Editing an antibody Fv against a winged helix-turn-helix protein

The target is a winged helix-turn-helix domain-containing protein from Methylococcaceae.

Target sequence: MTKKLLSTNAGHQRERILAWLLTAPLTTLEARQKLDVLHPAARVMELQQAGKSIHTYWTTVETPLGKHRIAEYVLLSGGNHE

Starting Fv, numbered sequentially along each chain: VH: QVQLVQSGAEVKKPGSSVKVSCKASGGTSDYFAISWVRQAPGQGLEWMGSILHYLDITNYAQKFQGRVTITADESTSTAYMELSSLRSEDTAVYYCARIYFLSEPHWGQGTLVTVSS VL: DIQMTQSPSSVSASVGDRVTITCRASQGIRNILNWYQQKPGKAPKLLIYAASRLQSGVPSRFSGSGSGTDFTLTISSLQPEDFATYYCQQYYSGFTFGQGTKVEIK

The two are predicted to dock like this:
């Protein structure tokens, strides 16, 4: 497995989030682990303010230590890429 | 409109490898992402894997993990799928596609790969 | 990987009939599901996205419903051009397809 080092610039972080959302939902855990975005809610809010229709779902993940509620982001519409 | 043009048909022997190319042209987005789907004669569609090039992420279907390699060259807007250790069961039409739930998917014309001795 | 189980495997129906095809995901995928039509020798054509949204240029006799794990494609009044194989496809995680449903017009 080869993975390039990712930029911490907020603009590049938003671009990574949007690129992922074009093909799949994104959880906060995936944003941190796979996209190196430590604060995905802030980046998503910035994208929403820029006009992207991103909806937040809440889901429960069970671990041995209990139930945890995490955000999952879904891009619902975006004619910008048609 | 985005158009996806694939390399031509190939005939291969068992145990060999095949590498199919998929060139994207026309109204492309800022993000290069390609999925590979195959269809054996008389069978259904089977997803093999995807590359999200902008993110440097490649996802493989579990069935093909270890036999398939998907790569991309952004400078030529071309994706590649290489399938190794070919068997007769790998005889199929191989499609590349750009599958986004926000827009109409674009499919390549398909590449027939025949594996026979 | 998420398994998609589609039924029936085939249906034989007359012009004007209502045809219903179902698809079940092995885990919740919200509404993140496409329906495709494929005719012999051609690439698949998108009919329905986001489980229920009709793709531009697709006749209104096609409709989709469902969320979570259970999804349905309905053709309200079958036409001769609807002879094809239909596939559901999840894109929640990966892009797995159902086995397909062949619709034969008699």
């Amino acid at each position: 497995m080869t993975k390039k080092l990712l930029s911490t610039n907020a603009g590049h972080q938003r671009e990574r989030i949007l690129a992922w959302l074009l093909t799949a939902p994104l959880t906060t855990l995936e944003a941190r682990q796979k996209l190196d975005v430590l604060h995905p809610a802030a980046r998503v809010m910035e994208l929403q303010q820029a006009g992207k229709s991103i909806h937040t779902y809440w889901t429960t993940v069970e671990t041995p230590l209990g139930k945890h509620r995490i955000a999952e982001y879904v891009l619902l519409s975006g004619g910008n890429h048609e | 409109q985005v158009q996806l043009v694939q390399s031509g048909a190939e005939v291969k022997k068992p145990g060999s490898s095949v590498k199919v190319s998929c060139k994207a042209s026309g109204g492309t987005s800022d993000y290069f992402a390609i999925s590979w789907v195959r269809q054996a004669p008389g069978q259904g569609l089977e997803w093999m894997g995807s590359i999200l090039h902008y993110l440097d992420i490649t996802n493989y279907a579990q069935k093909f993990q270890g036999r398939v390699t998907i790569t991309a060259d952004e400078s030529t807007s071309t994706a590649y799928m290489e399938l190794s250790s070919l068997r007769s069961e790998d005889t199929a039409v191989y499609y590349c596609a750009r599958i986004y739930f926000l827009s109409e998917p674009h499919w390549g014309q398909g590449t027939l790969v025949t594996v026979s001795s | 990987d998420i398994q998609m189980t589609q039924s029936p495997s085939s249906v034989s129906a007359s012009v004007g009939d209502r045809v219903t095809i179902t698809c079940r995901a092995s885990q919740g995928i919200r509404n993140i599901l496409n329906w495709y039509q494929q005719k012999p020798g051609k690439a698949p054509k998108l009919l329905i996205y986001a489980a229920s949204r009709l793709q531009s240029g697709v006749p209104s006799r096609f409709s989709g419903s469902g969320s979570g794990t259970d999804f349905t494609l309905t053709i309200s009044s079958l036409q001769p051009e609807d002879f094809a194989t239909y596939y559901c496809q999840q894109y929640y995680s990966g892009f797995t397809f159902g086995q397909g449903t062949k619709v034969e017009i008699k």

Every structure here is modelled, and every effect on binding comes from a computed score rather than an experiment.

VH S103, in CDR-H3, rests against target E82. What does S103V do?

Result: Predicted binding is stronger, and this candidate becomes the parent sequence. The valine only grazes target G78, and VH L102 loses target L75, so the contacts do not explain the gain.

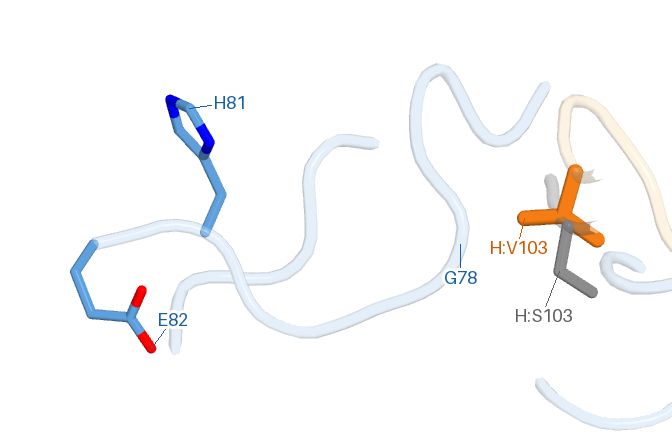
VH S103V beside target G78, H81 and E82, with the old side chain gray, the new one orange and the target blue. In every panel, a dashed line is a polar contact in that particular model; the description keeps to bonds found in a majority of the models.

VH I57 lies against target W20, VH L102 meets target L76 and S77, and VH E104 has no lasting partner. What follows from I57K, L102D and E104P together?

Result: The candidate ranks higher, and all three edits are kept. In a shifted pose, VH K57 retains target W20 and hydrogen-bonds to T23, while VL N31 gains a hydrogen bond to target Y57. VH D102 and P104 only skim the target. The new polar contacts may help, but no single edit can be credited from this comparison.

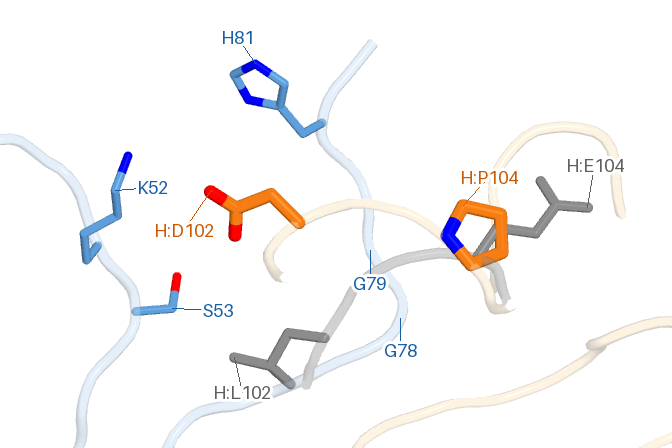
VH L102D and E104P near target K52, S53, G78, G79 and H81, with the old binder laid onto the new pose.

VH K57 now engages target W20 and T23, VH I99 brushes target L22, and VL Y92 covers target P25 and hydrogen-bonds to E72. How do VH K57Y, VH I99M and VL Y92H fare?

Result: They come out far behind in the prediction and are dropped. The pose moves, both hydrogen bonds disappear, and VH Y54 separates from target E15. Lost polar anchoring is a plausible cause, though the edits' effects cannot be separated.

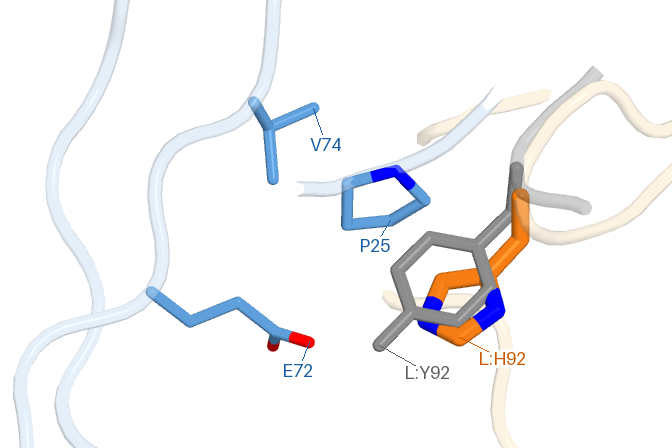
VL Y92H with target P25, E72 and V74.

VH Y54, in CDR-H2, lies along target helix residues E15, R16 and A19, hydrogen-bonding to E15. What happens with Y54H?

Result: Predicted binding is much weaker, so tyrosine stays. Histidine finds no stable contact, and neighbouring VH L55 loses target R16, W20 and L35. The shorter side chain probably cannot reach the glutamate while also covering the helix.

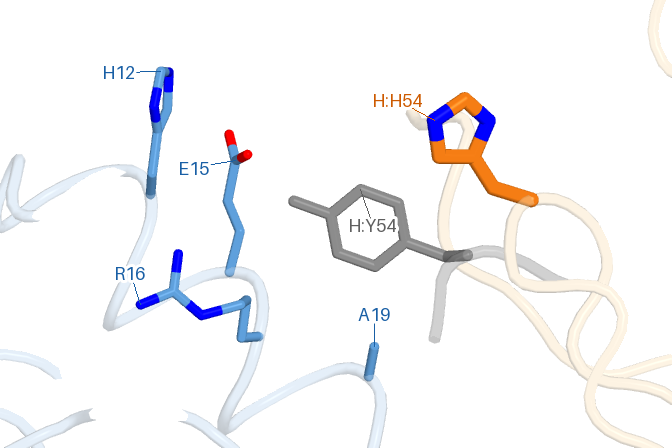
VH Y54H with target H12, E15, R16 and A19.

VH L52 contacts target A19, VH Y54 holds target E15, and VL R53 grazes target L76. Where do VH L52I, VH Y54F and VL R53K leave the design?

Result: It ranks far lower, and the parent sequence stands. The prediction yields no reliable arrangement of the complex, so new contacts cannot be read. Each edit looks conservative, but phenylalanine lacks the hydroxyl that bonds to target E15, making it one suspect.

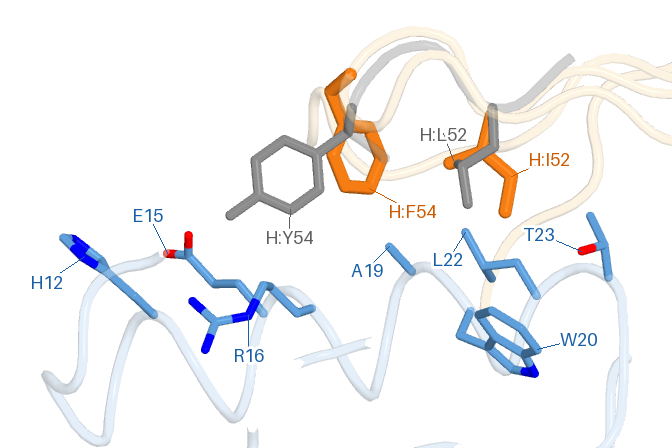
VH Y54F and L52I with target H12, E15, R16, A19, W20, L22 and T23.

VL Y91, in CDR-L3, leans on target S77. What is the effect of Y91T?

Result: The candidate is about level by the score and is not adopted. Threonine makes no persistent contact, which suggests that the ring's contact with target S77 contributes little.

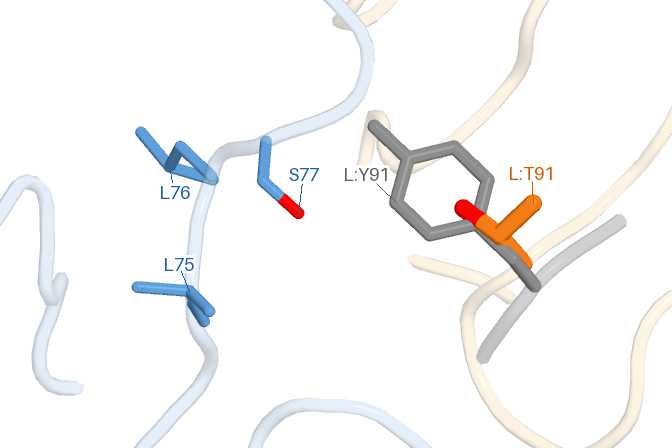
VL Y91T near target L75, L76 and S77.

What if the same VL tyrosine, still against target S77, undergoes Y91L?

Result: This candidate is predicted to bind more tightly and becomes the parent sequence. Leucine touches target T23 and P25 only lightly, but VL I32 gains packing against target P25. Since threonine brings no gain, removing the ring seems insufficient; a medium-sized hydrophobic side chain may help its neighbours settle.

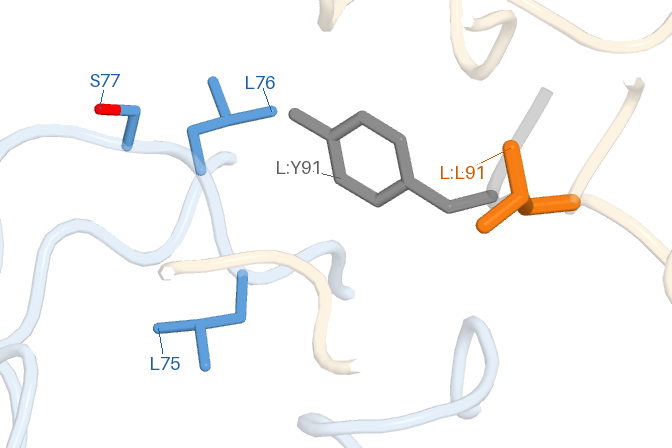
VL Y91L near target L75, L76 and S77.

VH Y100, in CDR-H3, sits against target L22 and T23. How does Y100K compare?

Result: Predicted binding is essentially unchanged, and tyrosine is retained. Lysine just reaches the same residues, while VH L52 picks up target A19 and VH D102 trades target L75 for L22. These adjustments may offset the lost ring.

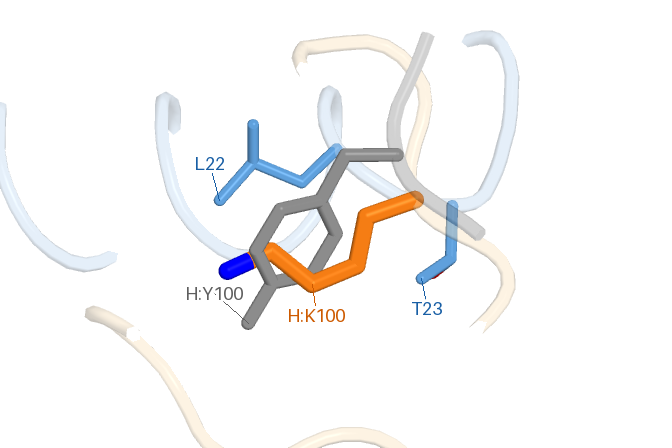
VH Y100K with target L22 and T23.

In the current parent sequence, VH K57 contacts target W20, VH D102 target L75, and VL F95 target T23. What comes of VH K57I, VH D102V and VL F95W?

Result: The combination is far inferior by the score and is set aside. Isoleucine keeps target W20 and valine spreads along target L75 to G78, but tryptophan finds no steady partner, and VH F101 loses target T23 and A24. Extra contact on one target loop apparently fails to repay losses on another, though no one edit can be blamed from this candidate.

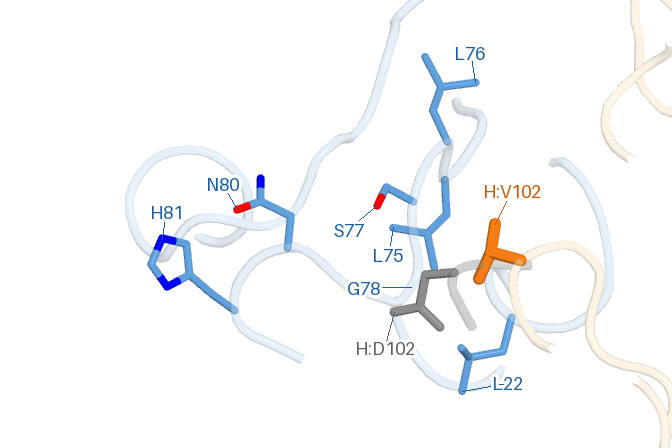
VH D102V with target L22, L75, L76, S77, G78, N80 and H81.

VH F32, in CDR-H1, has no consistent contact with the target. What does adding a hydroxyl through F32Y do?

Result: The candidate ranks lower, so phenylalanine remains. Tyrosine brushes target L22 and the pose changes. VH K57 regains its hydrogen bond to target T23, but VH Y31 and Y100 both lose target L22. The hydroxyl may disturb the aromatic packing around that leucine.

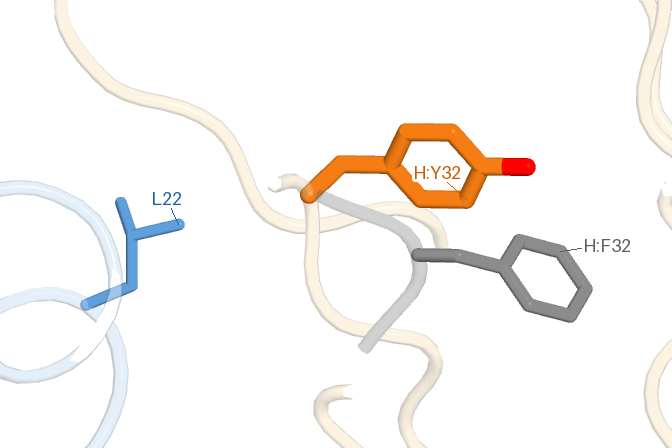
VH F32Y beside target L22.

VH Y100 meets target L22 and T23, VH D102 meets target L75, and VH V103 has no regular partner. How does CDR-H3 respond to Y100P, D102W and V103I?

Result: Predicted binding is far weaker, and none is kept. In an altered pose, proline retains target L22 and tryptophan reaches target S77 and N80. Unedited VH F101 loses its backbone hydrogen bond with target L22 and its packing on T23 and A24. Proline's rigidity or tryptophan's bulk could be reshaping the loop.

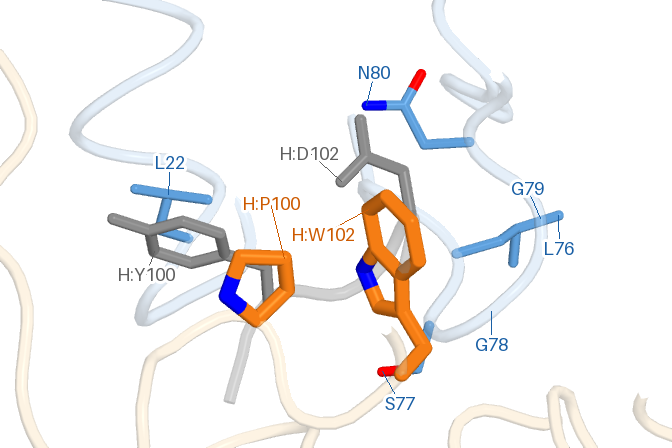
VH D102W and Y100P with target L22 and L76 to N80, the old binder laid onto the new pose.

VH L52 now makes only glancing contact with target A19, W20 and T23. What should we expect from L52V?

Result: The candidate comes out far behind in the prediction, and leucine stays. Valine packs more closely on target A19 and T23, yet VH Y100 loses target T23, and VH F101 loses both its packing and its backbone bond with target L22. Leucine may act as a spacer that keeps CDR-H3 aligned.

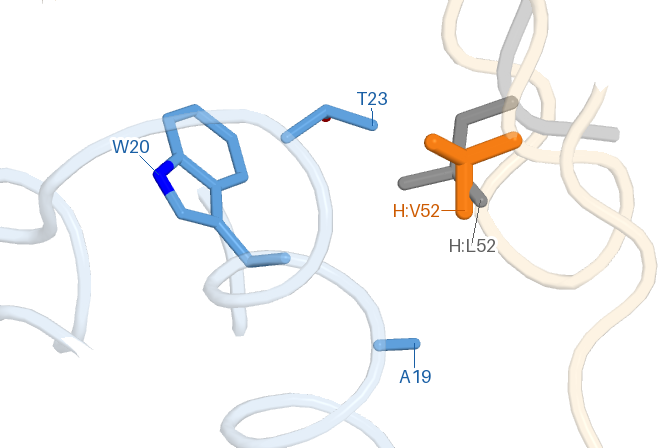
VH L52V with target A19, W20 and T23.

VH K57 lies against target W20. What happens when K57I alone restores the starting residue?

Result: The candidate is predicted to bind much more weakly and is discarded. Isoleucine still contacts target W20, but the binder shifts, VH Y54 loses target E15 and VH Y31 loses target L22. This isolates lysine as important in this parent sequence. Its flexible, charge-tipped chain may permit a pose that isoleucine, and perhaps the earlier tyrosine, disfavors.

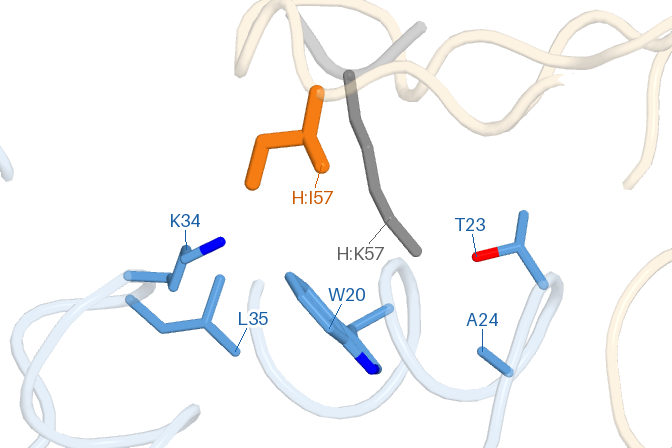
VH K57I with target W20, T23, A24, K34 and L35.

VL Y92 rests on target P25 and E72 and hydrogen-bonds to the latter. How does Y92N fare?

Result: It ranks far lower, with no dependable pose, and the parent sequence is unchanged. Asparagine can donate a hydrogen bond but, like histidine earlier, probably lacks the reach to cover the proline and engage the glutamate together.

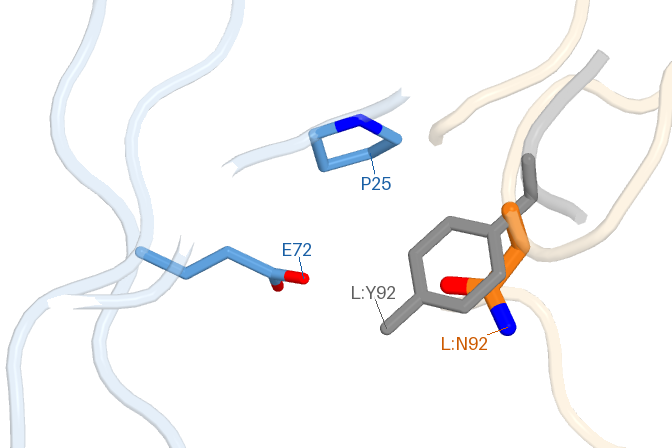
VL Y92N with target P25 and E72.

VH Y54 lays its ring along target E15, R16 and A19 and hydrogen-bonds to E15. What does Y54F do by itself?

Result: Predicted binding is far weaker, and the edit is rejected. No trustworthy pose emerges. Because only the hydroxyl is removed, its bond to target E15 appears central, and this edit could suffice to explain the earlier combination containing it.

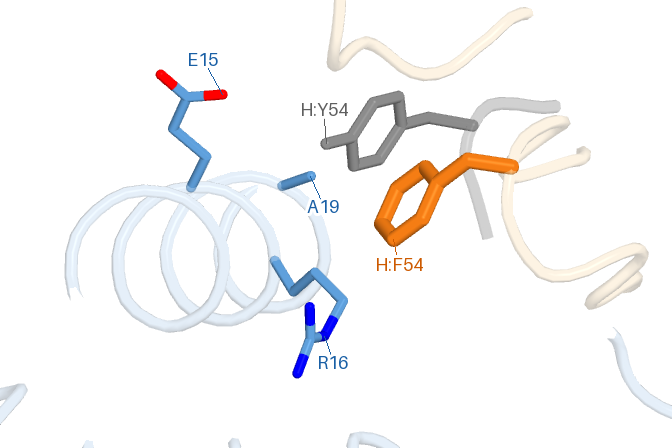
VH Y54F with target E15, R16 and A19.

The best design overall carries VH I57K, L102D, S103V and E104P with VL Y91L. It ranks far higher than the start, and its interface is predicted with moderate confidence.

Final sequence: VH: QVQLVQSGAEVKKPGSSVKVSCKASGGTSDYFAISWVRQAPGQGLEWMGSILHYLDKTNYAQKFQGRVTITADESTSTAYMELSSLRSEDTAVYYCARIYFDVPPHWGQGTLVTVSS VL: DIQMTQSPSSVSASVGDRVTITCRASQGIRNILNWYQQKPGKAPKLLIYAASRLQSGVPSRFSGSGSGTDFTLTISSLQPEDFATYYCQQLYSGFTFGQGTKVEIK

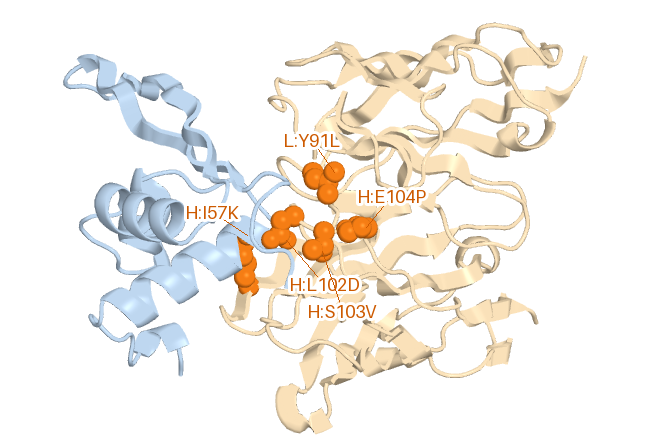
The final complex, with the target pale blue, the binder pale orange and side chains that differ from the start as orange spheres.

What, then, does this target want from a binder? The predictions favor two tyrosines that combine ring packing with a hydrogen bond to glutamate: VH Y54 at target E15, and VL Y92 at target P25 and E72. Along the target helix they favor leucine at VH 52 and lysine at VH 57, beside target W20. At VL 91, leucine is preferred to tyrosine, while threonine offers no gain.

Other positions carry the modelled interface without having been edited. Aromatic VH Y31 and aliphatic VH L55 cover the helix, and VH F101 lies along target L22 to P25 with a backbone hydrogen bond to L22. VL R30 forms a salt bridge with target E72, VL N31 hydrogen-bonds to target Y57, and VL I32 covers target P25 and V74.

The predictions tolerate lysine at VH 100, but argue against shortening either anchoring tyrosine, placing valine at VH 52 or isoleucine at VH 57, or adding a hydroxyl at VH 32. They also disfavor new local contacts that come at the cost of VH F101's hold on the target.